# Designing a nanobody against Rap1a

The target is a Rap1a immunity protein domain-containing protein from Thalassospira sp.

Target sequence: MKRLLCTILLSLVVLPSANADTGNDLLSMCSDSRDEAQLYCVTYINGIVDGLSIVPNKTFCAPTGVDWRQVRDISIEYINGLPEFRHVLAAILVNSAMTEAFPCQN

Starting nanobody, numbered sequentially along the chain: EVQLQASGGGLVQPGGSLRLSCAASGISIGFSLMSWYRQAPGKQREVVATIFNADSTEYQDSVEGRFTISRDMAKNTVYLQMNSLKPEDTAVYFCNARIVRDRNTQYWGQGTQVTVSS

Computed backbone of the complex, before any changes:
């Protein structure tokens, strides 16, 4: 009975594929005036940057005091400047924006 | 001053391979978005391959799986390895460097001719 219920639940649930947002998707949310969209915009970008800041092969080194408004503005200006690449994953574009703005010195 | 020197073009038969090189001076390829463009006769220049300053790569659909963009930071040089070449790949190929935060400034190399014919 428990095995049959688990099998039926698994086979009846179509697992959604996790689709990462593109530069177009991010710009759409960041240009939307609704509070929920603005919160999504900032939270999504900050999540990308925070995740990338702790990887061993990170390519950007932001100084102390850089805040989420700077990170948002840097990211959006970069993506706006690249209309031919807006179909690229937002995480790639945000990483490139931060790397250009705050390259790690070595 | 910034200079990009593209080389490595030539005449090859279909199915052949070429490796293009773009040596940069006056700019660090690690701070810029590096691309290869091509322009066939009578057509507009189009982006073929891009390497982002964080090492992610993007390709035009028609070349994906056949072309590979790469870079050597020590030599400040970008490469385009072109395999399984087709007659439709015949074009002049240009190296491009872009600094988006610097008013989207672009630098262009001299073209290098690639000709694929039987």
């Amino acid at each position: 009975m428990k095995r049959l219920l688990c099998t039926i639940l698994l086979s009846l649930v179509v697992l959604p594929s996790a689709n990462a947002d593109t530069g177009n998707d991010l710009l759409s949310m960041c240009s939307d005036s609704r509070d929920e969209a603005q919160l999504y915009c900032v939270t999504y970008i900050n999540g990308i940057v925070d995740g990338l800041s702790i990887v061993p092969n990170k390519t950007f080194c932001a100084p102390t005091g850089v805040d989420w408004r700077q990170v948002r503005d840097i990211s959006i200006e970069y993506i706006n400047g690249l209309p031919e690449f807006r179909h690229v994953l937002a995480a790639i574009l945000v990483n490139s924006a931060m790397t250009e703005a705050f390259p790690c010195q070595n | 001053e910034v200079q990009l020197q593209a080389s490595g073009g030539g005449l090859v038969q279909p199915g052949g391979s070429l490796r293009l090189s773009c040596a940069a001076s006056g700019i660090s390829i690690g701070f810029s978005l590096m691309s290869w463009y091509r322009q066939a006769p009578g057509k507009q220049r189009e982006v073929v391959a891009t390497i982002f300053n964080a090492d992610s790569t993007e390709y035009q659909d028609s070349v994906e799986g056949r072309f590979t963009i790469s870079r050597d930071m020590a030599k400040n040089t970008v490469y385009l390895q072109m395999n399984s070449l087709k007659p439709e790949d015949t074009a002049v190929y240009f190296c491009n460097a872009r600094i988006v935060r610097d008013r989207n400034t672009q630098y262009w190399g001299q073209g290098t001719q690639v000709t694929v014919s039987s």

All structures and binding outcomes here are computed predictions, and none comes from an assay.

## F31→R/R101→L

What happens when the binder's F31 in CDR1, resting on target P103, becomes arginine, and its R101 in CDR3, against target E100 and A101, becomes leucine?

Predicted binding is greatly improved, and this mutant becomes the parent, the design that further mutations build on. R31 adds a hydrogen bond to the backbone of target E100. L101 keeps arginine's contacts and also reaches target E77 and Y78. Leucine probably suits this partly nonpolar surface, though the two mutations cannot be separated here.

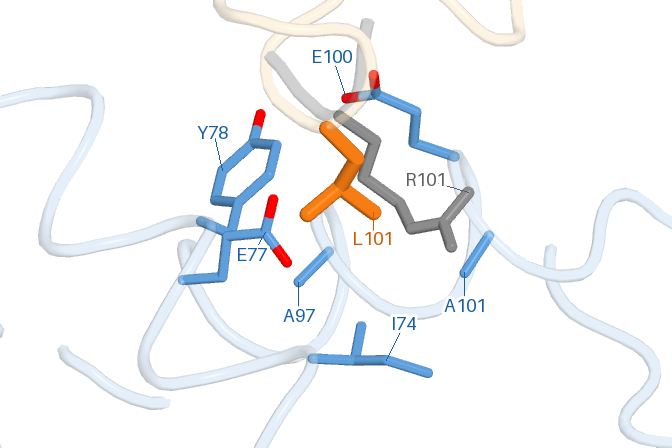
R101→L near target E77, Y78, E100 and A101, with the old side chain gray, the new one orange and target residues blue. Dashes in these pictures mark polar contacts in a single prediction; a bond that most other predictions lack is treated as absent in the text.

## L33→I/F52→W

The binder's L33 touches target L82 and F85, while its F52 in CDR2 covers target F85, V88, I92 and L93. How do isoleucine and tryptophan fare there?

The calculation disfavors them. I33 trades target F85 for Y78, W52 adds target L82, and the binder's T50 loses target F85. The larger ring may disturb the fit on this hydrophobic patch.

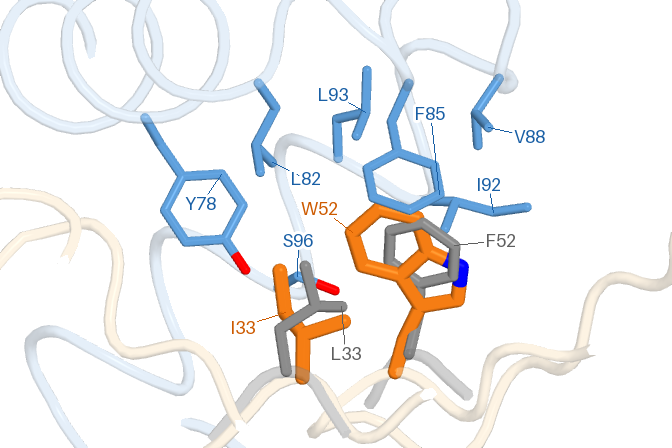
F52→W and L33→I beside target Y78, L82, F85, V88, I92 and L93.

## V100→A/L101→F

What if the binder's V100, lying on target Y78, G81 and L82, shrinks to alanine while L101, on target E77, Y78, E100 and A101, grows to phenylalanine?

Predicted binding is reduced. F101 extends to target I74 and A97, but A100 gives up target G81 and L82, and the binder's R31 loses target E100. Alanine may leave space that valine fills.

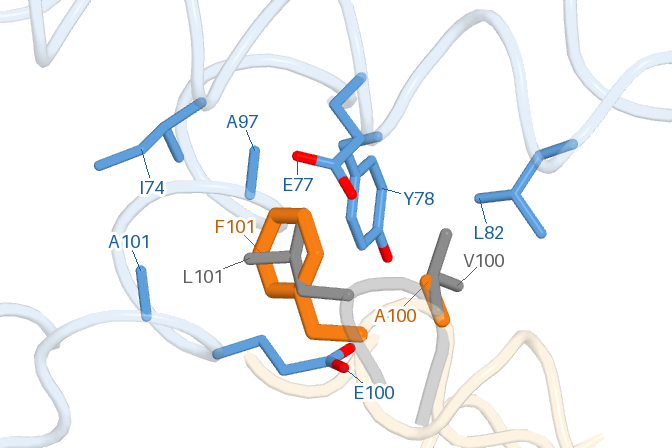
L101→F and V100→A among target I74, Y78, L82, A97 and E100.

## V100→H/L101→W

Both binder residues touch target Y78 and hydrogen-bond to target E100 through their backbones. What follows from making them histidine and tryptophan?

This mutant is strongly disfavored by the calculation. H100 hydrogen-bonds to target E77 and E100 but leaves G81 and L82, and W101 retains only target E100. The polar contacts apparently fail to repay the lost nonpolar packing.

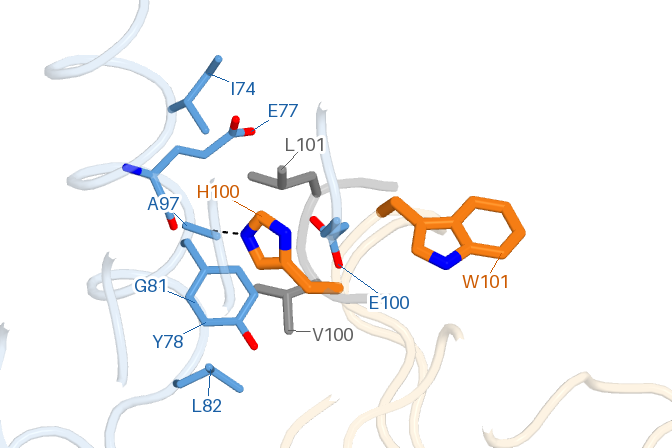
V100→H and L101→W near target E77, Y78, G81, L82 and E100.

## R31→Y/F52→Y/S56→P/D102→W

On the binder, R31 meets target E100 and P103, F52 covers the hydrophobic patch, S56 touches target I92 and D102 grazes target E100. What do rings at all four positions do?

Predicted binding is sharply reduced. The mutant has no reliable modelled placement, so contacts cannot explain the result. A buried tyrosine hydroxyl or a loop constrained by proline could contribute.

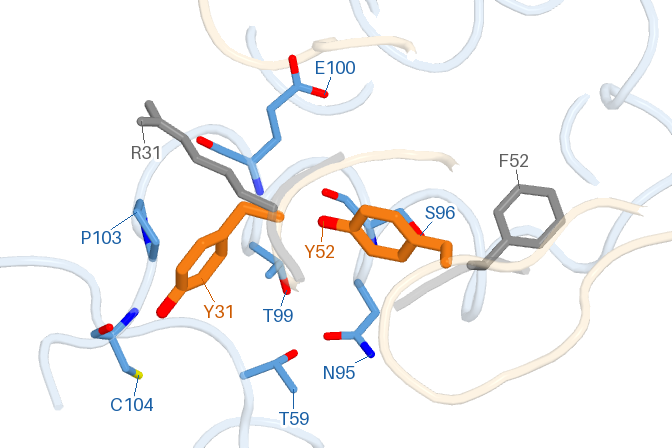
F52→Y and R31→Y overlaid on the parent's pose, near target S96, T99, E100 and P103.

## L33→I/L101→F

How do these mutations behave together, replacing the binder's leucines against target L82 and F85 and against target E77, Y78, E100 and A101?

Predicted binding is essentially unchanged, and the parent stays. I33 again shifts toward target Y78, and F101 again reaches target I74 and A97. Their tolerance here suggests that F52→W and V100→A caused the earlier losses.

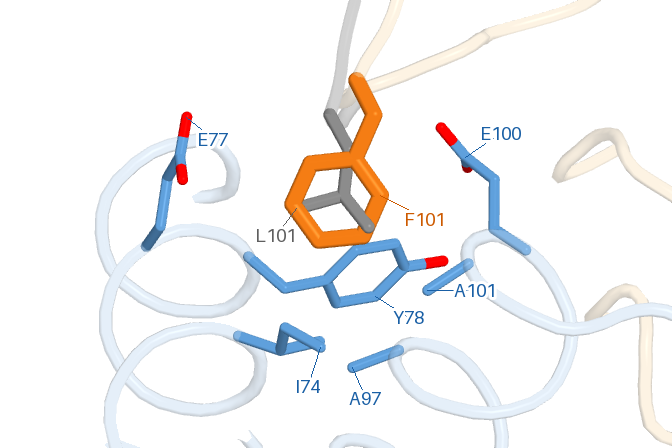
L101→F beside target I74, Y78, A97 and A101.

## A54→G/I99→R

The binder's A54 only brushes target T59 and N95, and its I99 leans on target E100. What comes of glycine and arginine?

The calculation favors this mutant, which becomes the parent. R99 forms a salt bridge with target E100, while G54 remains at the margin. Charge pairing or a more flexible CDR2 might help, but neither is tested alone.

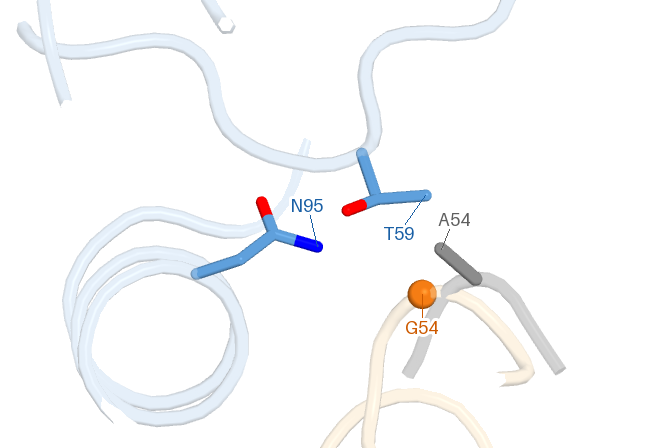
A54→G near target T59 and N95.

## F52→L/S56→T/D102→R/N104→S

The binder's F52 now spans target F85, V88, I92, L93 and S96. S56 touches target I92, D102 skims target E100, and N104 hydrogen-bonds to the backbone of target G81. What does changing all four do?

It reduces predicted binding. T56 keeps target I92 and R102 gains a backbone hydrogen bond to target E77, but L52 hardly reaches the patch and S104 has no lasting contact. The binder's N53 also loses hydrogen bonds to target S96. Losing the aromatic ring is a plausible cause.

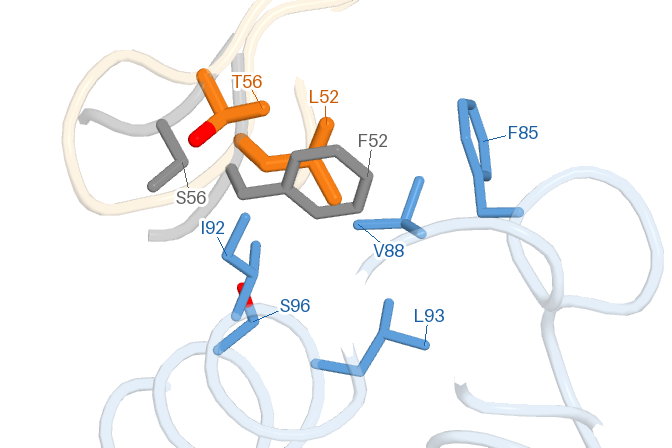
F52→L and S56→T by target F85, V88, I92, L93 and S96.

## R31→G/S56→G

What is the effect of removing the binder side chains of R31, which hydrogen-bonds to the backbone of target E100 and touches P103, and S56, which touches target I92?

Predicted binding holds about level, and the parent is kept. The glycines make only faint contact with the target. Both side chains therefore seem dispensable, which points toward R101→L as the main source of the first gain.

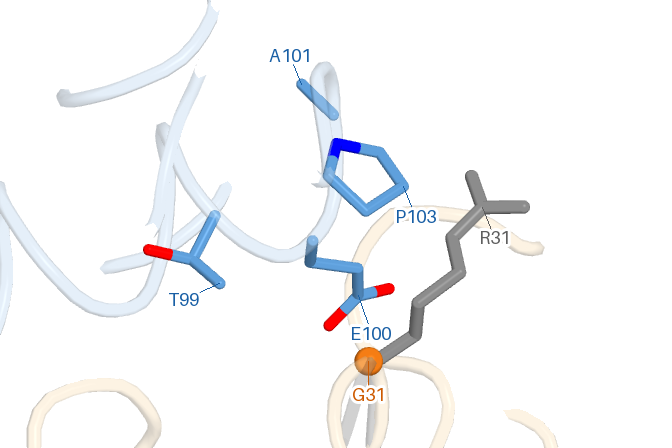
R31→G near target E100 and P103.

## R31→E/N53→S/G54→V/L101→K

In the parent, R31 meets target E100 and P103, N53 hydrogen-bonds to target S96 and touches T99, G54 grazes target T59 and N95, and L101 lies on target E77, Y78, E100 and A101. How does this set of replacements fare?

Predicted binding is much reduced. V54 gains target I92 and N95, but S53 holds target S96 less extensively, E31 keeps only target P103, and K101 keeps only target E100. Lysine probably suits leucine's site poorly, and E31 may be repelled by target E100.

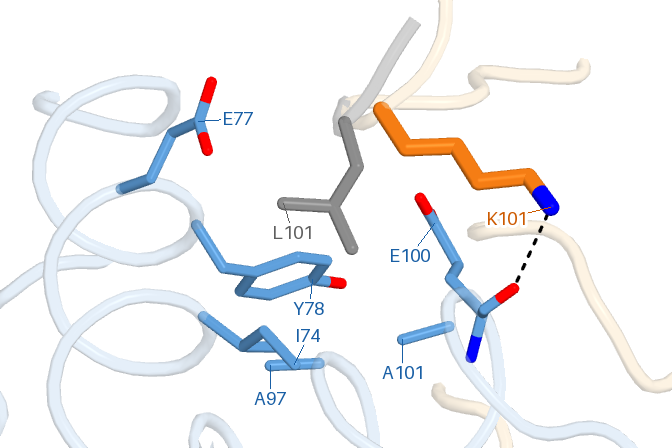
L101→K among target E77, Y78, E100 and A101.

## S56→E/L101→I

What if the binder's S56, beside target I92, becomes glutamate, and L101, which reaches target E77 and Y78, becomes its isomer?

The calculation disfavors the pair. E56 adds a hydrogen bond to target N95, while I101 loses target E77. Isoleucine branches nearer the backbone and may fit less well, although placing a charge beside target I92 could also be costly.

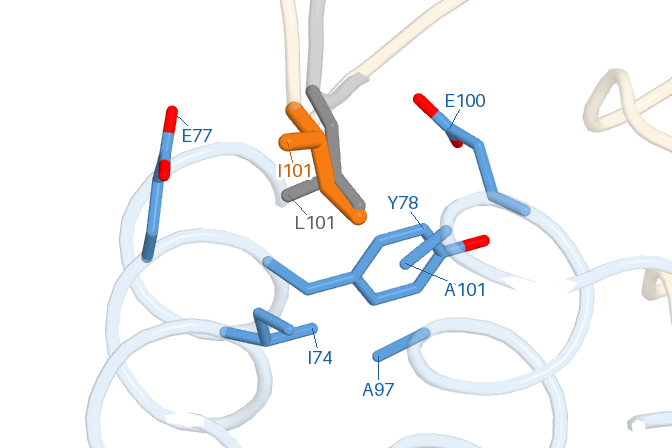
L101→I near target E77, Y78, E100 and A101.

## R31→K/R99→L

The binder's R31 hydrogen-bonds to the backbone of target E100, and R99 forms a salt bridge with its side chain. What happens with lysine and leucine instead?

There is little change in predicted binding, so the parent remains. Both new residues simply rest against target E100. The salt bridge thus appears optional and may not explain the gain from A54→G/I99→R.

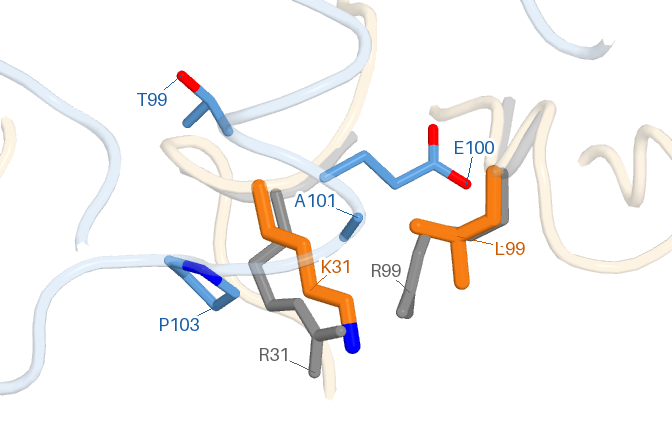
R31→K and R99→L around target T99, E100 and P103.

## S28→L/S56→G

The binder's S28 in CDR1 has no persistent target contact, and S56 touches target I92. How do leucine and glycine compare?

Predicted binding is about the same, and neither is carried forward. L28 stays out of the interface, G56 only grazes target I92, and the binder's E58 picks up packing against target H87. Again, the serine at 56 seems to contribute little.

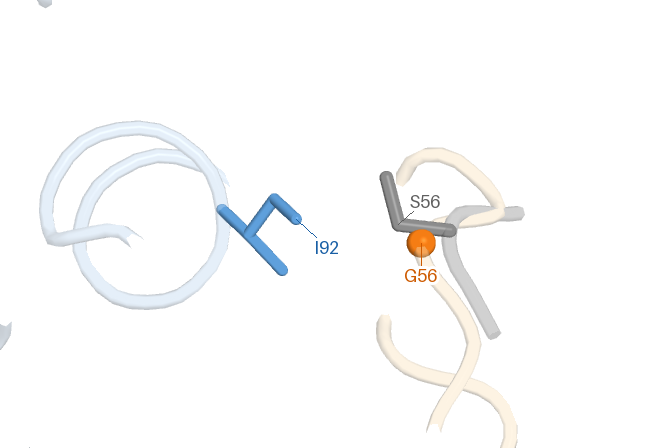
S56→G beside target I92.

## F52→Q/G54→E/L101→I/D102→Y

What results from changing the binder's F52 on the hydrophobic patch, G54 near target T59 and N95, L101 on target Y78, and D102 at the edge of target E100?

The calculation strongly disfavors this mutant and gives it no dependable pose, leaving no contacts to interpret. Polar glutamine is probably a poor match for the patch, but any of the four could contribute.

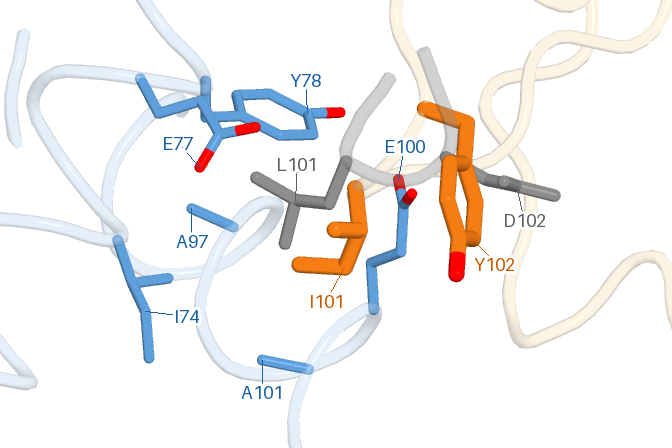
L101→I and D102→Y superimposed on the parent's pose, near target E77, Y78 and E100.

## N53→T/V100→R

The binder's N53 hydrogen-bonds to target S96 and touches T99, and its V100 sits on target Y78, G81 and L82. What do threonine and arginine do?

Predicted binding is greatly reduced. T53 keeps only part of the bonding to target S96. R100 forms a salt bridge with target E77 but abandons all of valine's packing. As with histidine, a polar contact seems a poor exchange for filling this site.

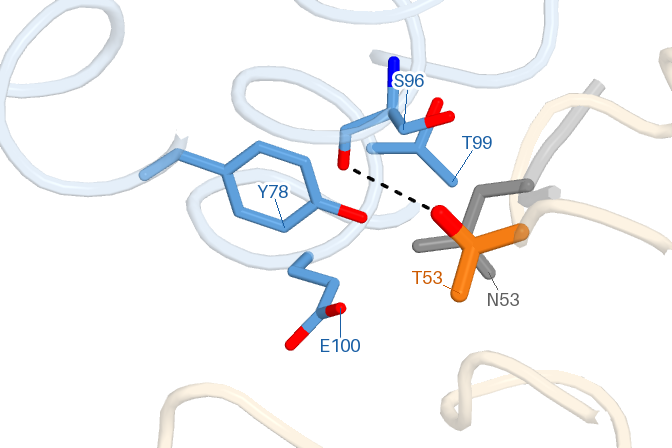
N53→T near target S96, T99 and E100.

## L33→A/T50→I/S56→I/L101→Y

These binder positions touch target L82, F85, I92 and the surface around Y78, respectively. What happens when all four change?

The mutant is heavily disfavored by the calculation. I50 and I56 keep their partners, and Y101 adds a hydrogen bond to the backbone of target I74. However, A33 loses target L82, and the binder's V100 loses target G81. A cavity at 33 or crowding elsewhere is possible, but the contacts do not clearly explain so large a drop.

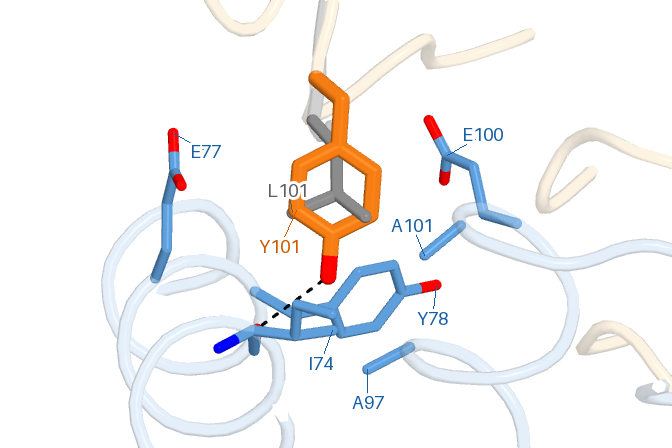
L101→Y beside target I74, E77, Y78 and E100.

## G54→L/V100→I

What if the binder's G54, only just touching target T59 and N95, and V100, on target Y78, G81 and L82, both grow?

Predicted binding is roughly unchanged, and the parent stands. I100 preserves valine's contacts, consistent with a site that suits branched nonpolar residues. L54 settles on target N95, but the binder's F52 and N53 lose contacts with target S96, perhaps offsetting any benefit.

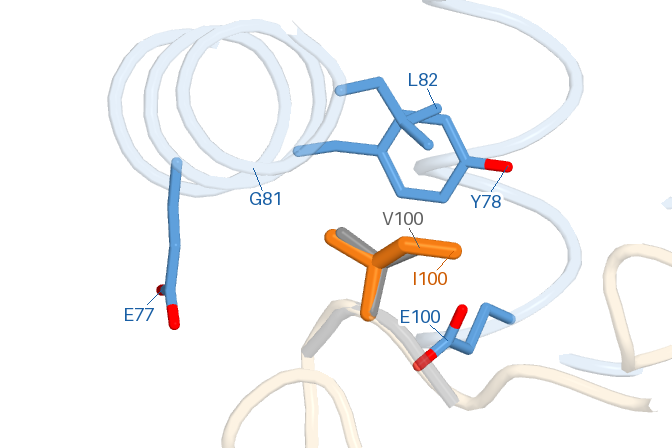
V100→I against target Y78, G81, L82 and E100.

## N53→L/S56→N/E58→D/D102→G

On the binder, N53 hydrogen-bonds to target S96, S56 touches target I92, E58 hydrogen-bonds to target H87 and touches V88, and D102 brushes target E100. How does this combination fare?

Predicted binding is improved, making this mutant the parent. L53 keeps the backbone hydrogen bond to target S96 and packs against S96, T99 and E100. N56 and D58 retain their partners, and G102 makes a backbone hydrogen bond to target E77. The binder's framework also engages, Y37 with target E84 and V47 with target F85. Broader packing and removal of an acid near target glutamates may both help, though no mutation is isolated.

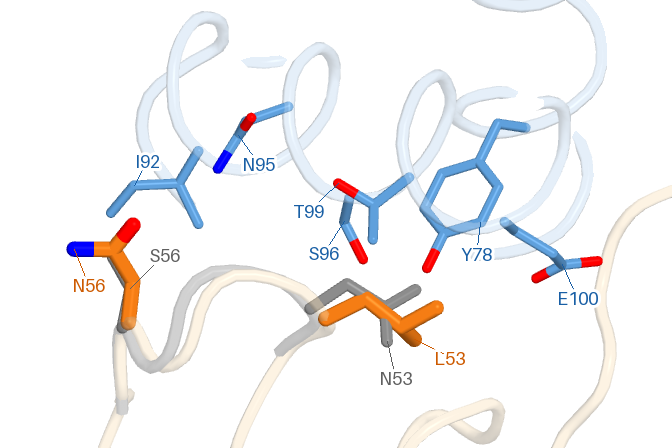
N53→L and S56→N near target I92, S96, T99 and E100.

## N56→G/R103→L

The binder's N56 touches target I92, while its R103 makes no consistent contact. What do glycine and leucine change?

They leave predicted binding about where it was, and the parent is retained. G56 scarcely meets target I92, and L103 makes no stable contact. The binder's Y37 loses its hydrogen bond to target E84, while D58 gains packing on target H87. Both mutated positions appear peripheral.

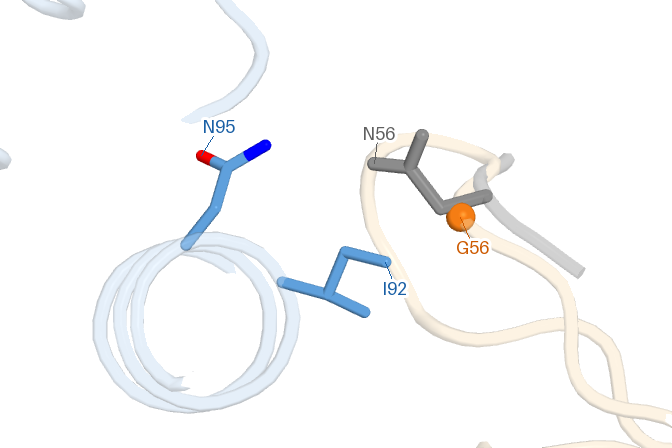
N56→G beside target I92 and N95.

## What does this target want from a binder?

The best design carries F31→R/N53→L/A54→G/S56→N/E58→D/I99→R/R101→L/D102→G. Its predicted binding is greatly improved over the start, and its interface is modelled with confidence.

Final sequence: EVQLQASGGGLVQPGGSLRLSCAASGISIGRSLMSWYRQAPGKQREVVATIFLGDNTDYQDSVEGRFTISRDMAKNTVYLQMNSLKPEDTAVYFCNARRVLGRNTQYWGQGTQVTVSS

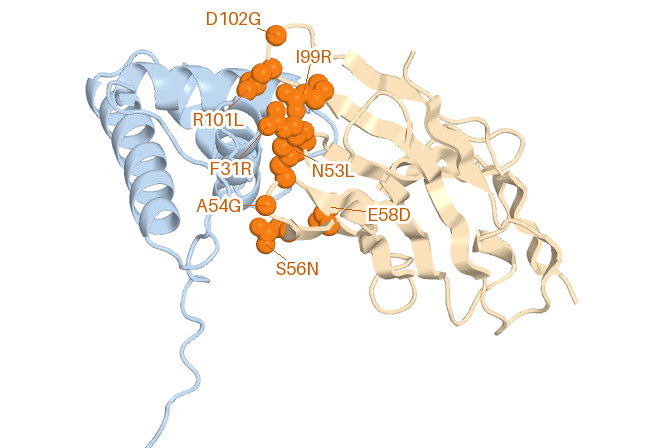
The final complex, with the target pale blue, the binder pale orange and side chains that differ from the start as orange spheres.

The predictions favor well-fitted nonpolar side chains at the core. Binder position 52 does best with phenylalanine, over target F85, V88, I92 and L93. Position 100 suits valine or isoleucine against target Y78, G81 and L82. Position 101 suits leucine or phenylalanine between target Y78 and A101, and position 33 leucine or isoleucine on target L82.

Around that core, the favored design has backbone hydrogen bonds from binder positions 100 and 101 to target E100, from G102 to target E77, and from L53 to target S96. The binder's R98, never varied, pairs with target E84, and D58 hydrogen-bonds to target H87. Binder positions 28, 31, 54, 56, 99 and 103 each accept some substitutions with little predicted effect.

The predictions argue against replacing the binder's F52, putting small or polar residues at 100, or using lysine or tryptophan at 101, although these mutations always come with others. Across the mutants, a new hydrogen bond or salt bridge does not appear to make up for lost core packing.